The starting design is an 87-residue helical minibinder, modelled against a DUF1330 domain-containing protein from Pseudomonadota. All structures and outcomes here are computed predictions, untested by experiment.

Target: MLTKAYIIGNNTIIKKKEYAEYAAKVPQTLKKYNGRFLARGGDTVTLDGEPTGNRNVIIEFPSFEMAKAWYFSKEYQEVVHKRLHNADGYLLIAEGINDGE

Starting design: MKKLSKEQQKELEKLVKELYEKYKDQVKVNSKNNMAKIMEISLVYFVRVMGLRQLLKKGIITPEEFDEQADEAAKKHLEALKELEKQ

The binder lays its second and third helices along a mostly helical surface. At one end, its Ile38 and Met39 rest on target Phe72. In the middle, its Tyr45, His77 and Leu78 meet target His81, Gln77 and Glu78, respectively. At the other end, its Arg53 hydrogen-bonds to the backbone of target Leu84 and His85.

## Round 1

Problem: Are Ser42 to Gly, Tyr45 to His and Phe46 to Met together a gain, a loss or neutral for binding?

Solution: A predicted gain, and this becomes the current lead. All three helix 2 residues shrink. Gly42 gives up a hydrogen bond to target Gln77, His45 keeps only target His81, and Met46 still touches target Leu84. Binder His77 and Asp67 gain hydrogen bonds to target Gln77 and His85, so smaller side chains may let helix 3 settle better.

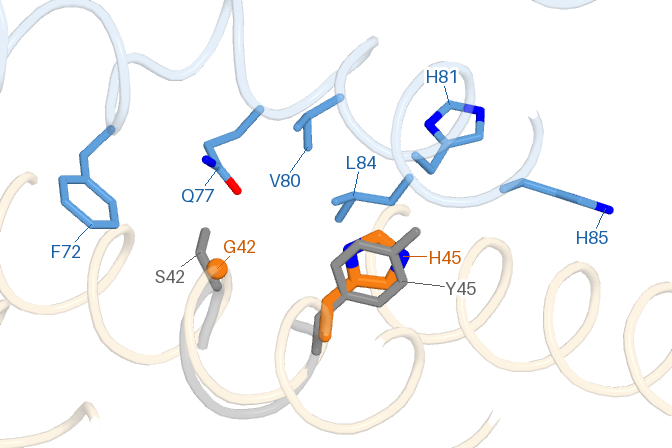
Tyr45 to His and Ser42 to Gly near target Phe72, Gln77 and His81, with old side chains gray, new ones orange and target residues blue. These views use one predicted model apiece and draw its polar contacts as dashes; only those that persist from model to model count as bonds in the text.

## Round 2

Problem: What is the verdict on Phe66 to Tyr with Leu78 to Phe: help, hindrance or neither?

Solution: A large predicted hindrance. In the current lead's helix 3, Phe66 touches target His85, and Leu78 touches target Glu78 and His81. Both replacements add bulk, but the variant cannot be placed reliably, leaving the cause open.

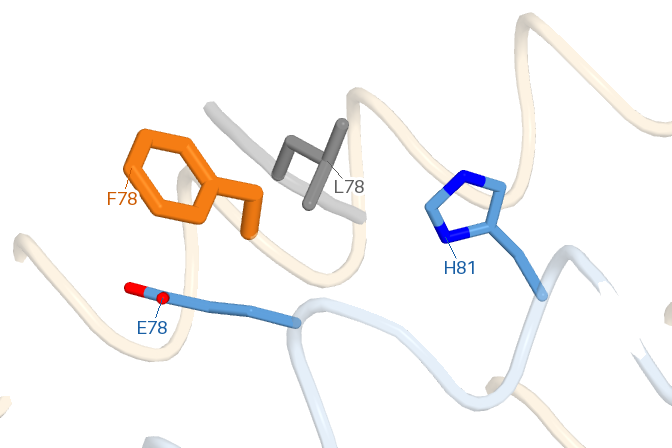
Leu78 to Phe beside target Glu78 and His81.

## Round 3

Problem: With Gln26 to Lys, Met35 to Gln and Gly42 to Phe, would the binder hold on more firmly?

Solution: No, less firmly, by prediction. Phe42 reaches target Tyr71, Phe72, Gln77 and Val80, yet binder His77 stops packing against target Gln77. Polar Gln35 only grazes target Lys68 and Ala69, where methionine packed, and Lys26 makes no lasting contact. The new ring's contacts apparently do not repay these losses.

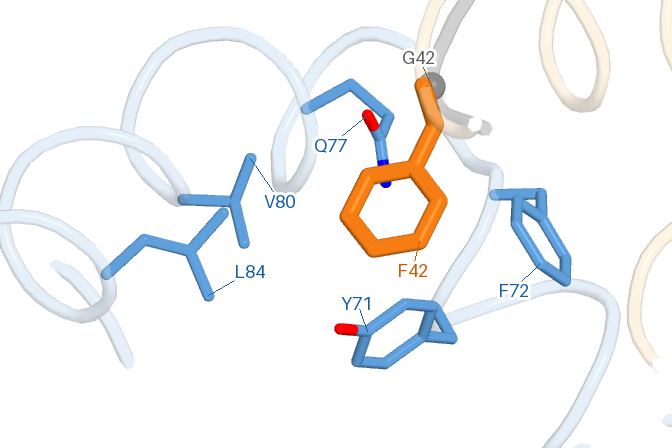
Gly42 to Phe among target Tyr71, Phe72, Gln77 and Val80.

## Round 4

Problem: Rank His45 to Gln, Val49 to Ser and Leu78 to Thr, combined, against the current lead: which binds more strongly?

Solution: The current lead, by a wide predicted margin. Ser49 adds a hydrogen bond to target His85, but Gln45 only brushes target His81, Thr78 falls out of contact, and binder Met35 and Ile38 lose packing. These polar replacements probably cover the surface less well.

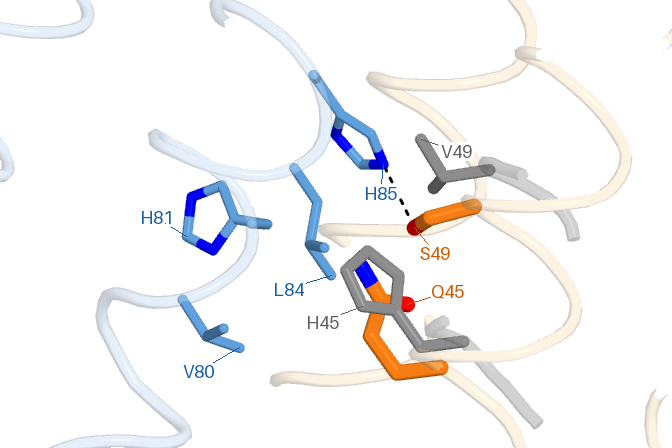
His45 to Gln and Val49 to Ser near target His81, Leu84 and His85.

## Round 5

Problem: Which better describes Arg53 to Pro with Asp71 to Pro: a stronger binder or a weaker one?

Solution: A far weaker one, as modelled. Pro53 cannot replace arginine's hydrogen bonds to the target backbone, and Pro71 loses a hydrogen bond to target His85. The binder shifts position, perhaps also because the prolines distort helices 2 and 3.

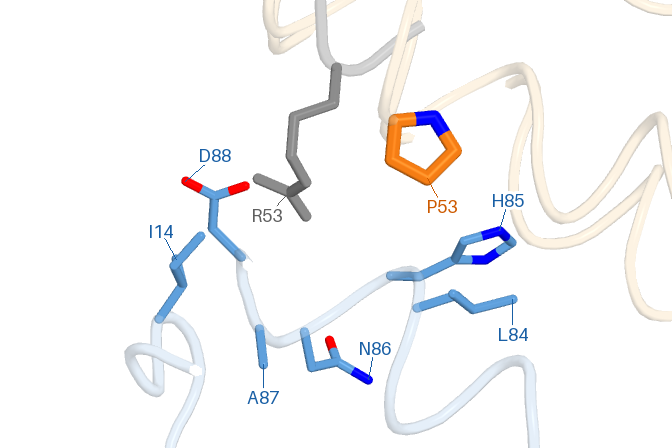
Arg53 to Pro near target Leu84, His85 and Asp88.

## Round 6

Problem: After Val44 to Pro and Leu78 to Glu, is binding increased, decreased or unchanged?

Solution: Essentially unchanged in the prediction, so the current lead stays. Binder position 44 has no stable target contact either way. Glu78 loses leucine's contacts with target Glu78 and His81, and binder His45 also leaves that histidine. New packing by binder Met46 against target Tyr71, Gln77 and Val80 may compensate.

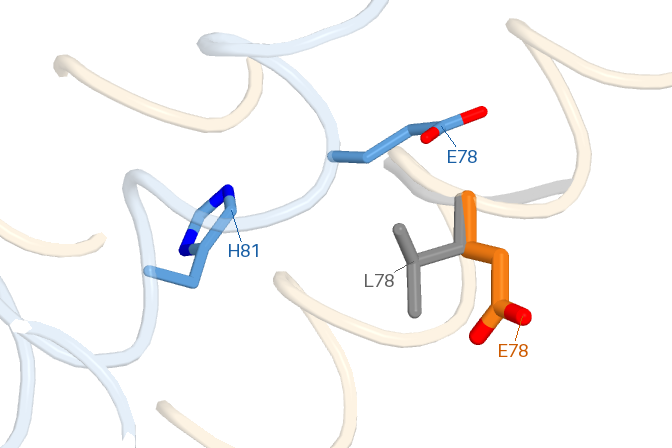
Leu78 to Glu beside target Glu78 and His81.

## Round 7

Problem: Is Arg53 to Met with Asp67 to Phe a gain, a loss or neutral?

Solution: A large predicted loss, with no dependable placement. In the current lead, Arg53 bonds to the target backbone, while Asp67 pairs with target Lys15 and hydrogen-bonds to target His85. Hydrophobic replacements cannot supply these polar links, which plausibly explains the drop.

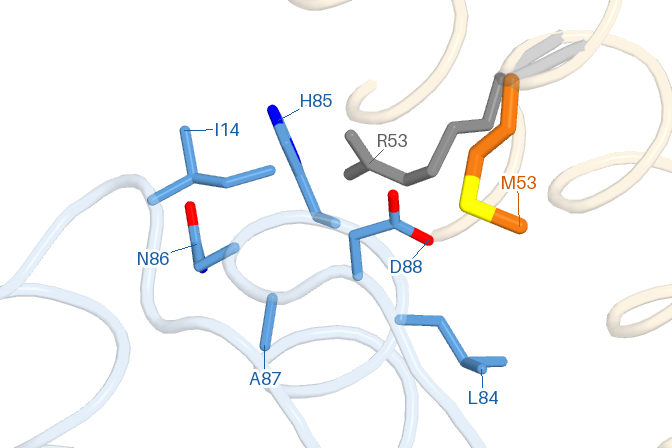
Arg53 to Met, laid onto the earlier pose, near target Leu84, His85 and Asp88.

## Round 8

Problem: Do Ile38 to Ser, His45 to Thr and Phe66 to Leu together help, hinder or do neither?

Solution: They are predicted to hinder greatly. The original residues cover target Phe72, His81 and His85, respectively. Shrinking all three may strip packing along the interface, though the variant's position is too uncertain to show it.

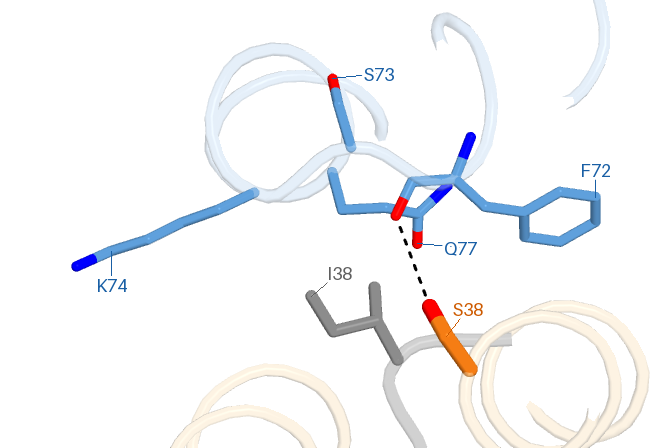
Ile38 to Ser near target Phe72, Lys74 and Gln77.

## Round 9

Problem: Would Ile38 to Val and Glu85 to Arg give a firmer hold?

Solution: No, the expected hold is about the same, and neither edit is kept. The shorter Val38 retains target Lys74 and Gln77 but loses Phe72. Arg85 gives up the salt bridge to target Lys74, suggesting that this pairing at the binder's tip is dispensable.

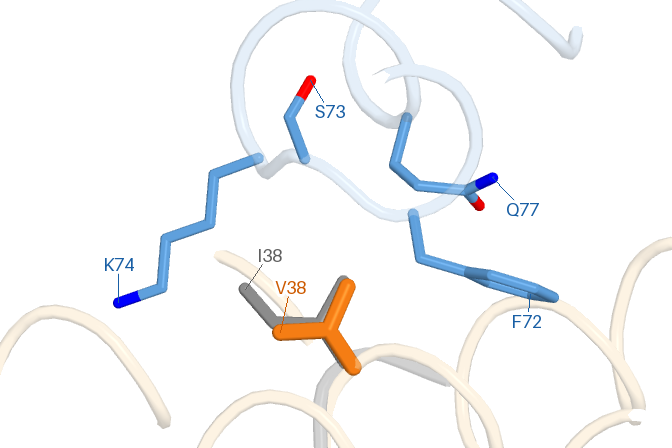
Ile38 to Val near target Phe72, Lys74 and Gln77.

## Round 10

Problem: Which binds more strongly, the current lead or a variant with Gln26 to Trp, Val27 to Phe and Asp67 to Ser?

Solution: The current lead is predicted to be far stronger. On helix 1, Trp26 reaches target Phe64 and Phe27 keeps contact with target Phe72. However, Ser67 loses aspartate's links to target Lys15 and His85, and binder Met35 and Met46 lose packing. The added rings seem a poor exchange.

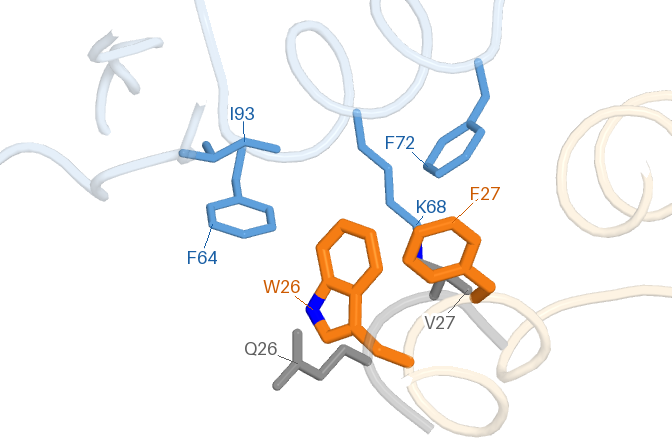
Gln26 to Trp and Val27 to Phe near target Phe64, Lys68 and Phe72.

## Round 11

Problem: Do Arg53 to Met, Asp67 to Tyr and Ala74 to His make a stronger binder or a weaker one?

Solution: A much weaker one, by prediction, with no trustworthy pose. The polar links around target His85 are again removed, and histidine may crowd target His81 where the binder's small Ala74 fits.

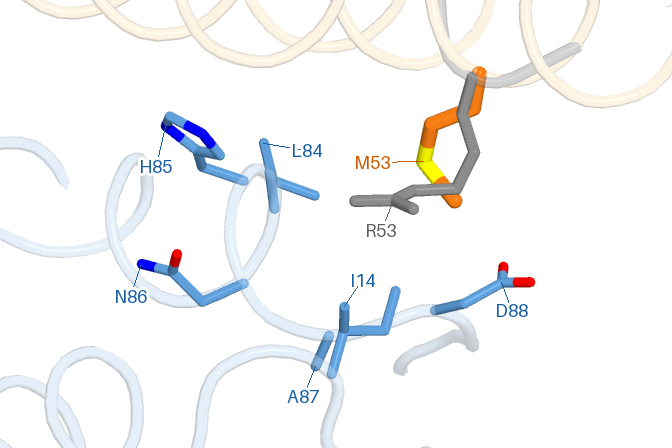
Arg53 to Met, overlaid on the earlier pose, beside target Leu84, His85 and Asp88.

## Round 12

Problem: Classify binding after His45 to Met and Arg53 to Leu: increased, decreased or unchanged?

Solution: Sharply decreased, as computed, and the binder's placement is unresolved. Met45 replaces the ring lying against target His81, and the side chain of Leu53 cannot donate hydrogen bonds to the target backbone. Either edit could be responsible.

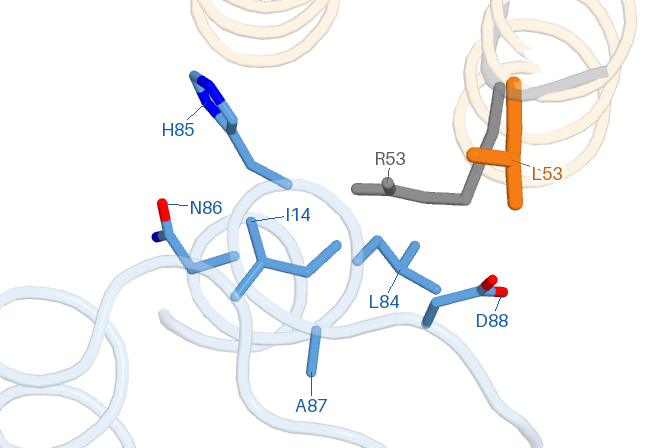
Arg53 to Leu, laid onto the earlier pose, near target Leu84, His85 and Asp88.

## Round 13

Problem: How should Asn34 to Lys with Met39 to Ser be labelled: gain, loss or neutral?

Solution: A predicted gain, and both helix 2 edits join the current lead. Binder position 34 has no lasting target contact before or after. Ser39 still touches target Phe72, while it and binder Met35 lose target Lys68. The contacts do not explain the improvement.

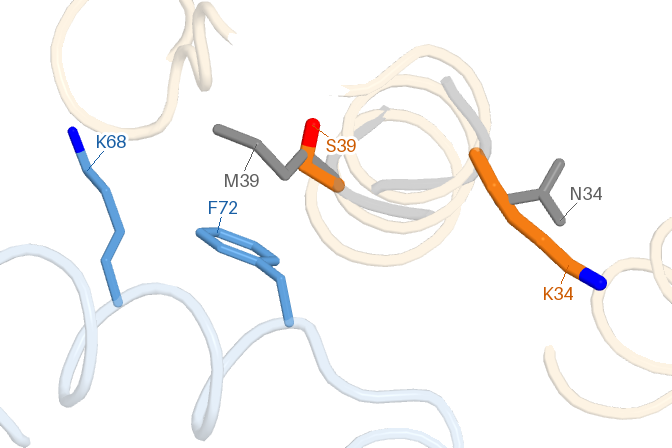
Met39 to Ser and Asn34 to Lys, with target Lys68 and Phe72.

## Round 14

Problem: What is the verdict on Val27 to Phe, Ser39 to Phe and His77 to Gln: help, hindrance or neither?

Solution: A major predicted hindrance. Both phenylalanines touch target Phe72, as the smaller residues did. The new glutamine keeps the hydrogen bonds to target Gln77, but it and binder Ile38 no longer pack against that residue. Lost packing or crowding around target Phe72 may be the cost.

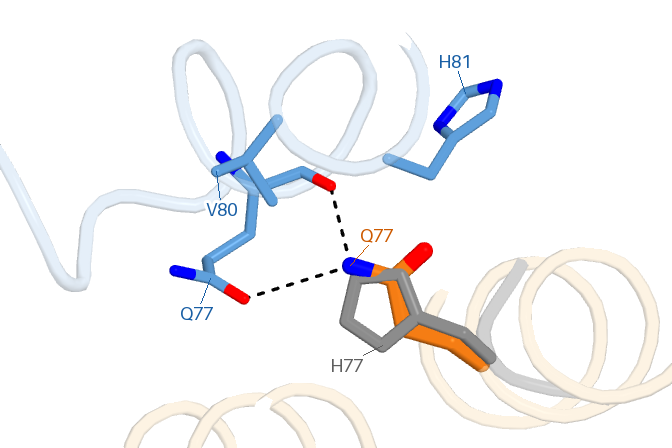
His77 to Gln near target Gln77, Val80 and His81.

## Round 15

Problem: With Leu78 to Val, Leu81 to Ala and Glu85 to Pro, would the binder grip more firmly?

Solution: No, its predicted grip is far weaker. Val78 keeps target His81 but loses target Glu78, Ala81 only skims the surface, and Pro85 drops the salt bridge to target Lys74. Since round 9 tolerates losing that bridge, thinner packing or a disturbed end of helix 3 is the likelier cause.

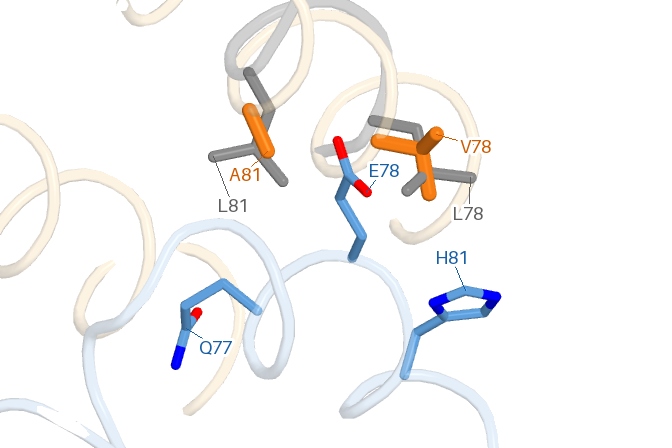
Leu78 to Val and Leu81 to Ala near target Gln77, Glu78 and His81.

## Round 16

Problem: Rank Val27 to Ile, Val29 to Glu and Arg53 to Val, combined, against the current lead: which is stronger?

Solution: The current lead, by a large computed margin. The edits alter residues touching target Phe72 and Lys68 and remove arginine's backbone bonds, and no reliable pose emerges. Losing binder Arg53 is the main suspect, given the earlier rounds.

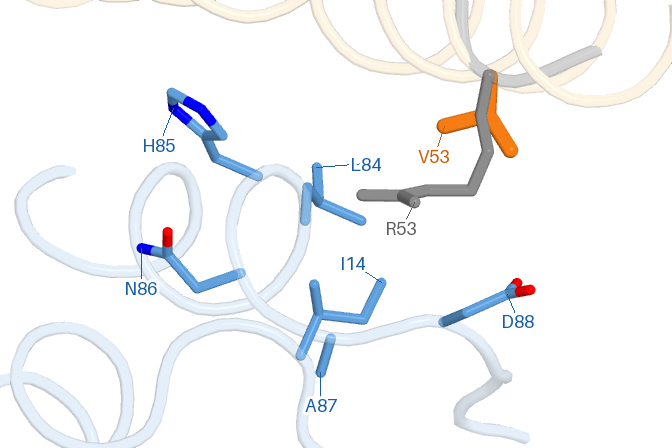
Arg53 to Val, overlaid on the earlier pose, near target Leu84, His85 and Asp88.

## What the predictions favor

The best design comes from round 13 and is predicted to bind far better than the start. It carries Asn34 to Lys, Met39 to Ser, Ser42 to Gly, Tyr45 to His and Phe46 to Met.

Final design: MKKLSKEQQKELEKLVKELYEKYKDQVKVNSKNKMAKISEIGLVHMVRVMGLRQLLKKGIITPEEFDEQADEAAKKHLEALKELEKQ

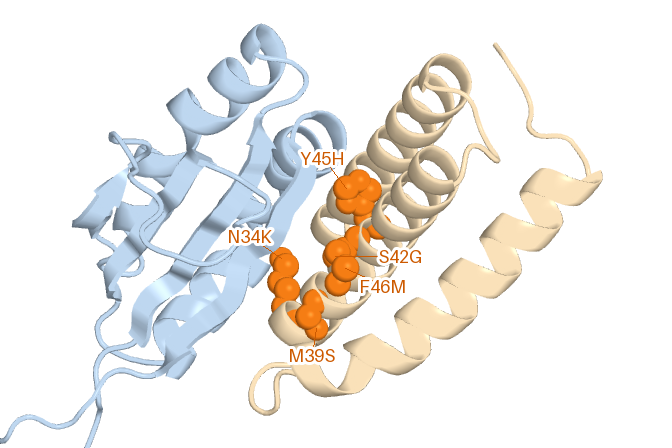
The final complex, with the target pale blue, the binder pale orange and side chains that differ from the start as orange spheres.

Around target His85, the predictions favor charged, hydrogen-bonding partners: binder Arg53 for the target backbone and binder Asp67 for target Lys15 and His85. Every variant replacing either fares far worse, although neither is ever changed alone.

Along the target's helices, they favor close packing: binder His45 and Ala74 on target His81, binder Met46 and Val49 on target Leu84, binder Phe66 on target His85, and binder Ile38, His77 and Leu81 around target Gln77. Small residues at binder positions 39 and 42 accompany the gains, while the salt bridge from binder Glu85 looks optional.

They disfavor adding aromatic bulk near target Phe72, putting proline at helical contact positions, and trading the polar links around target His85 for hydrophobic side chains.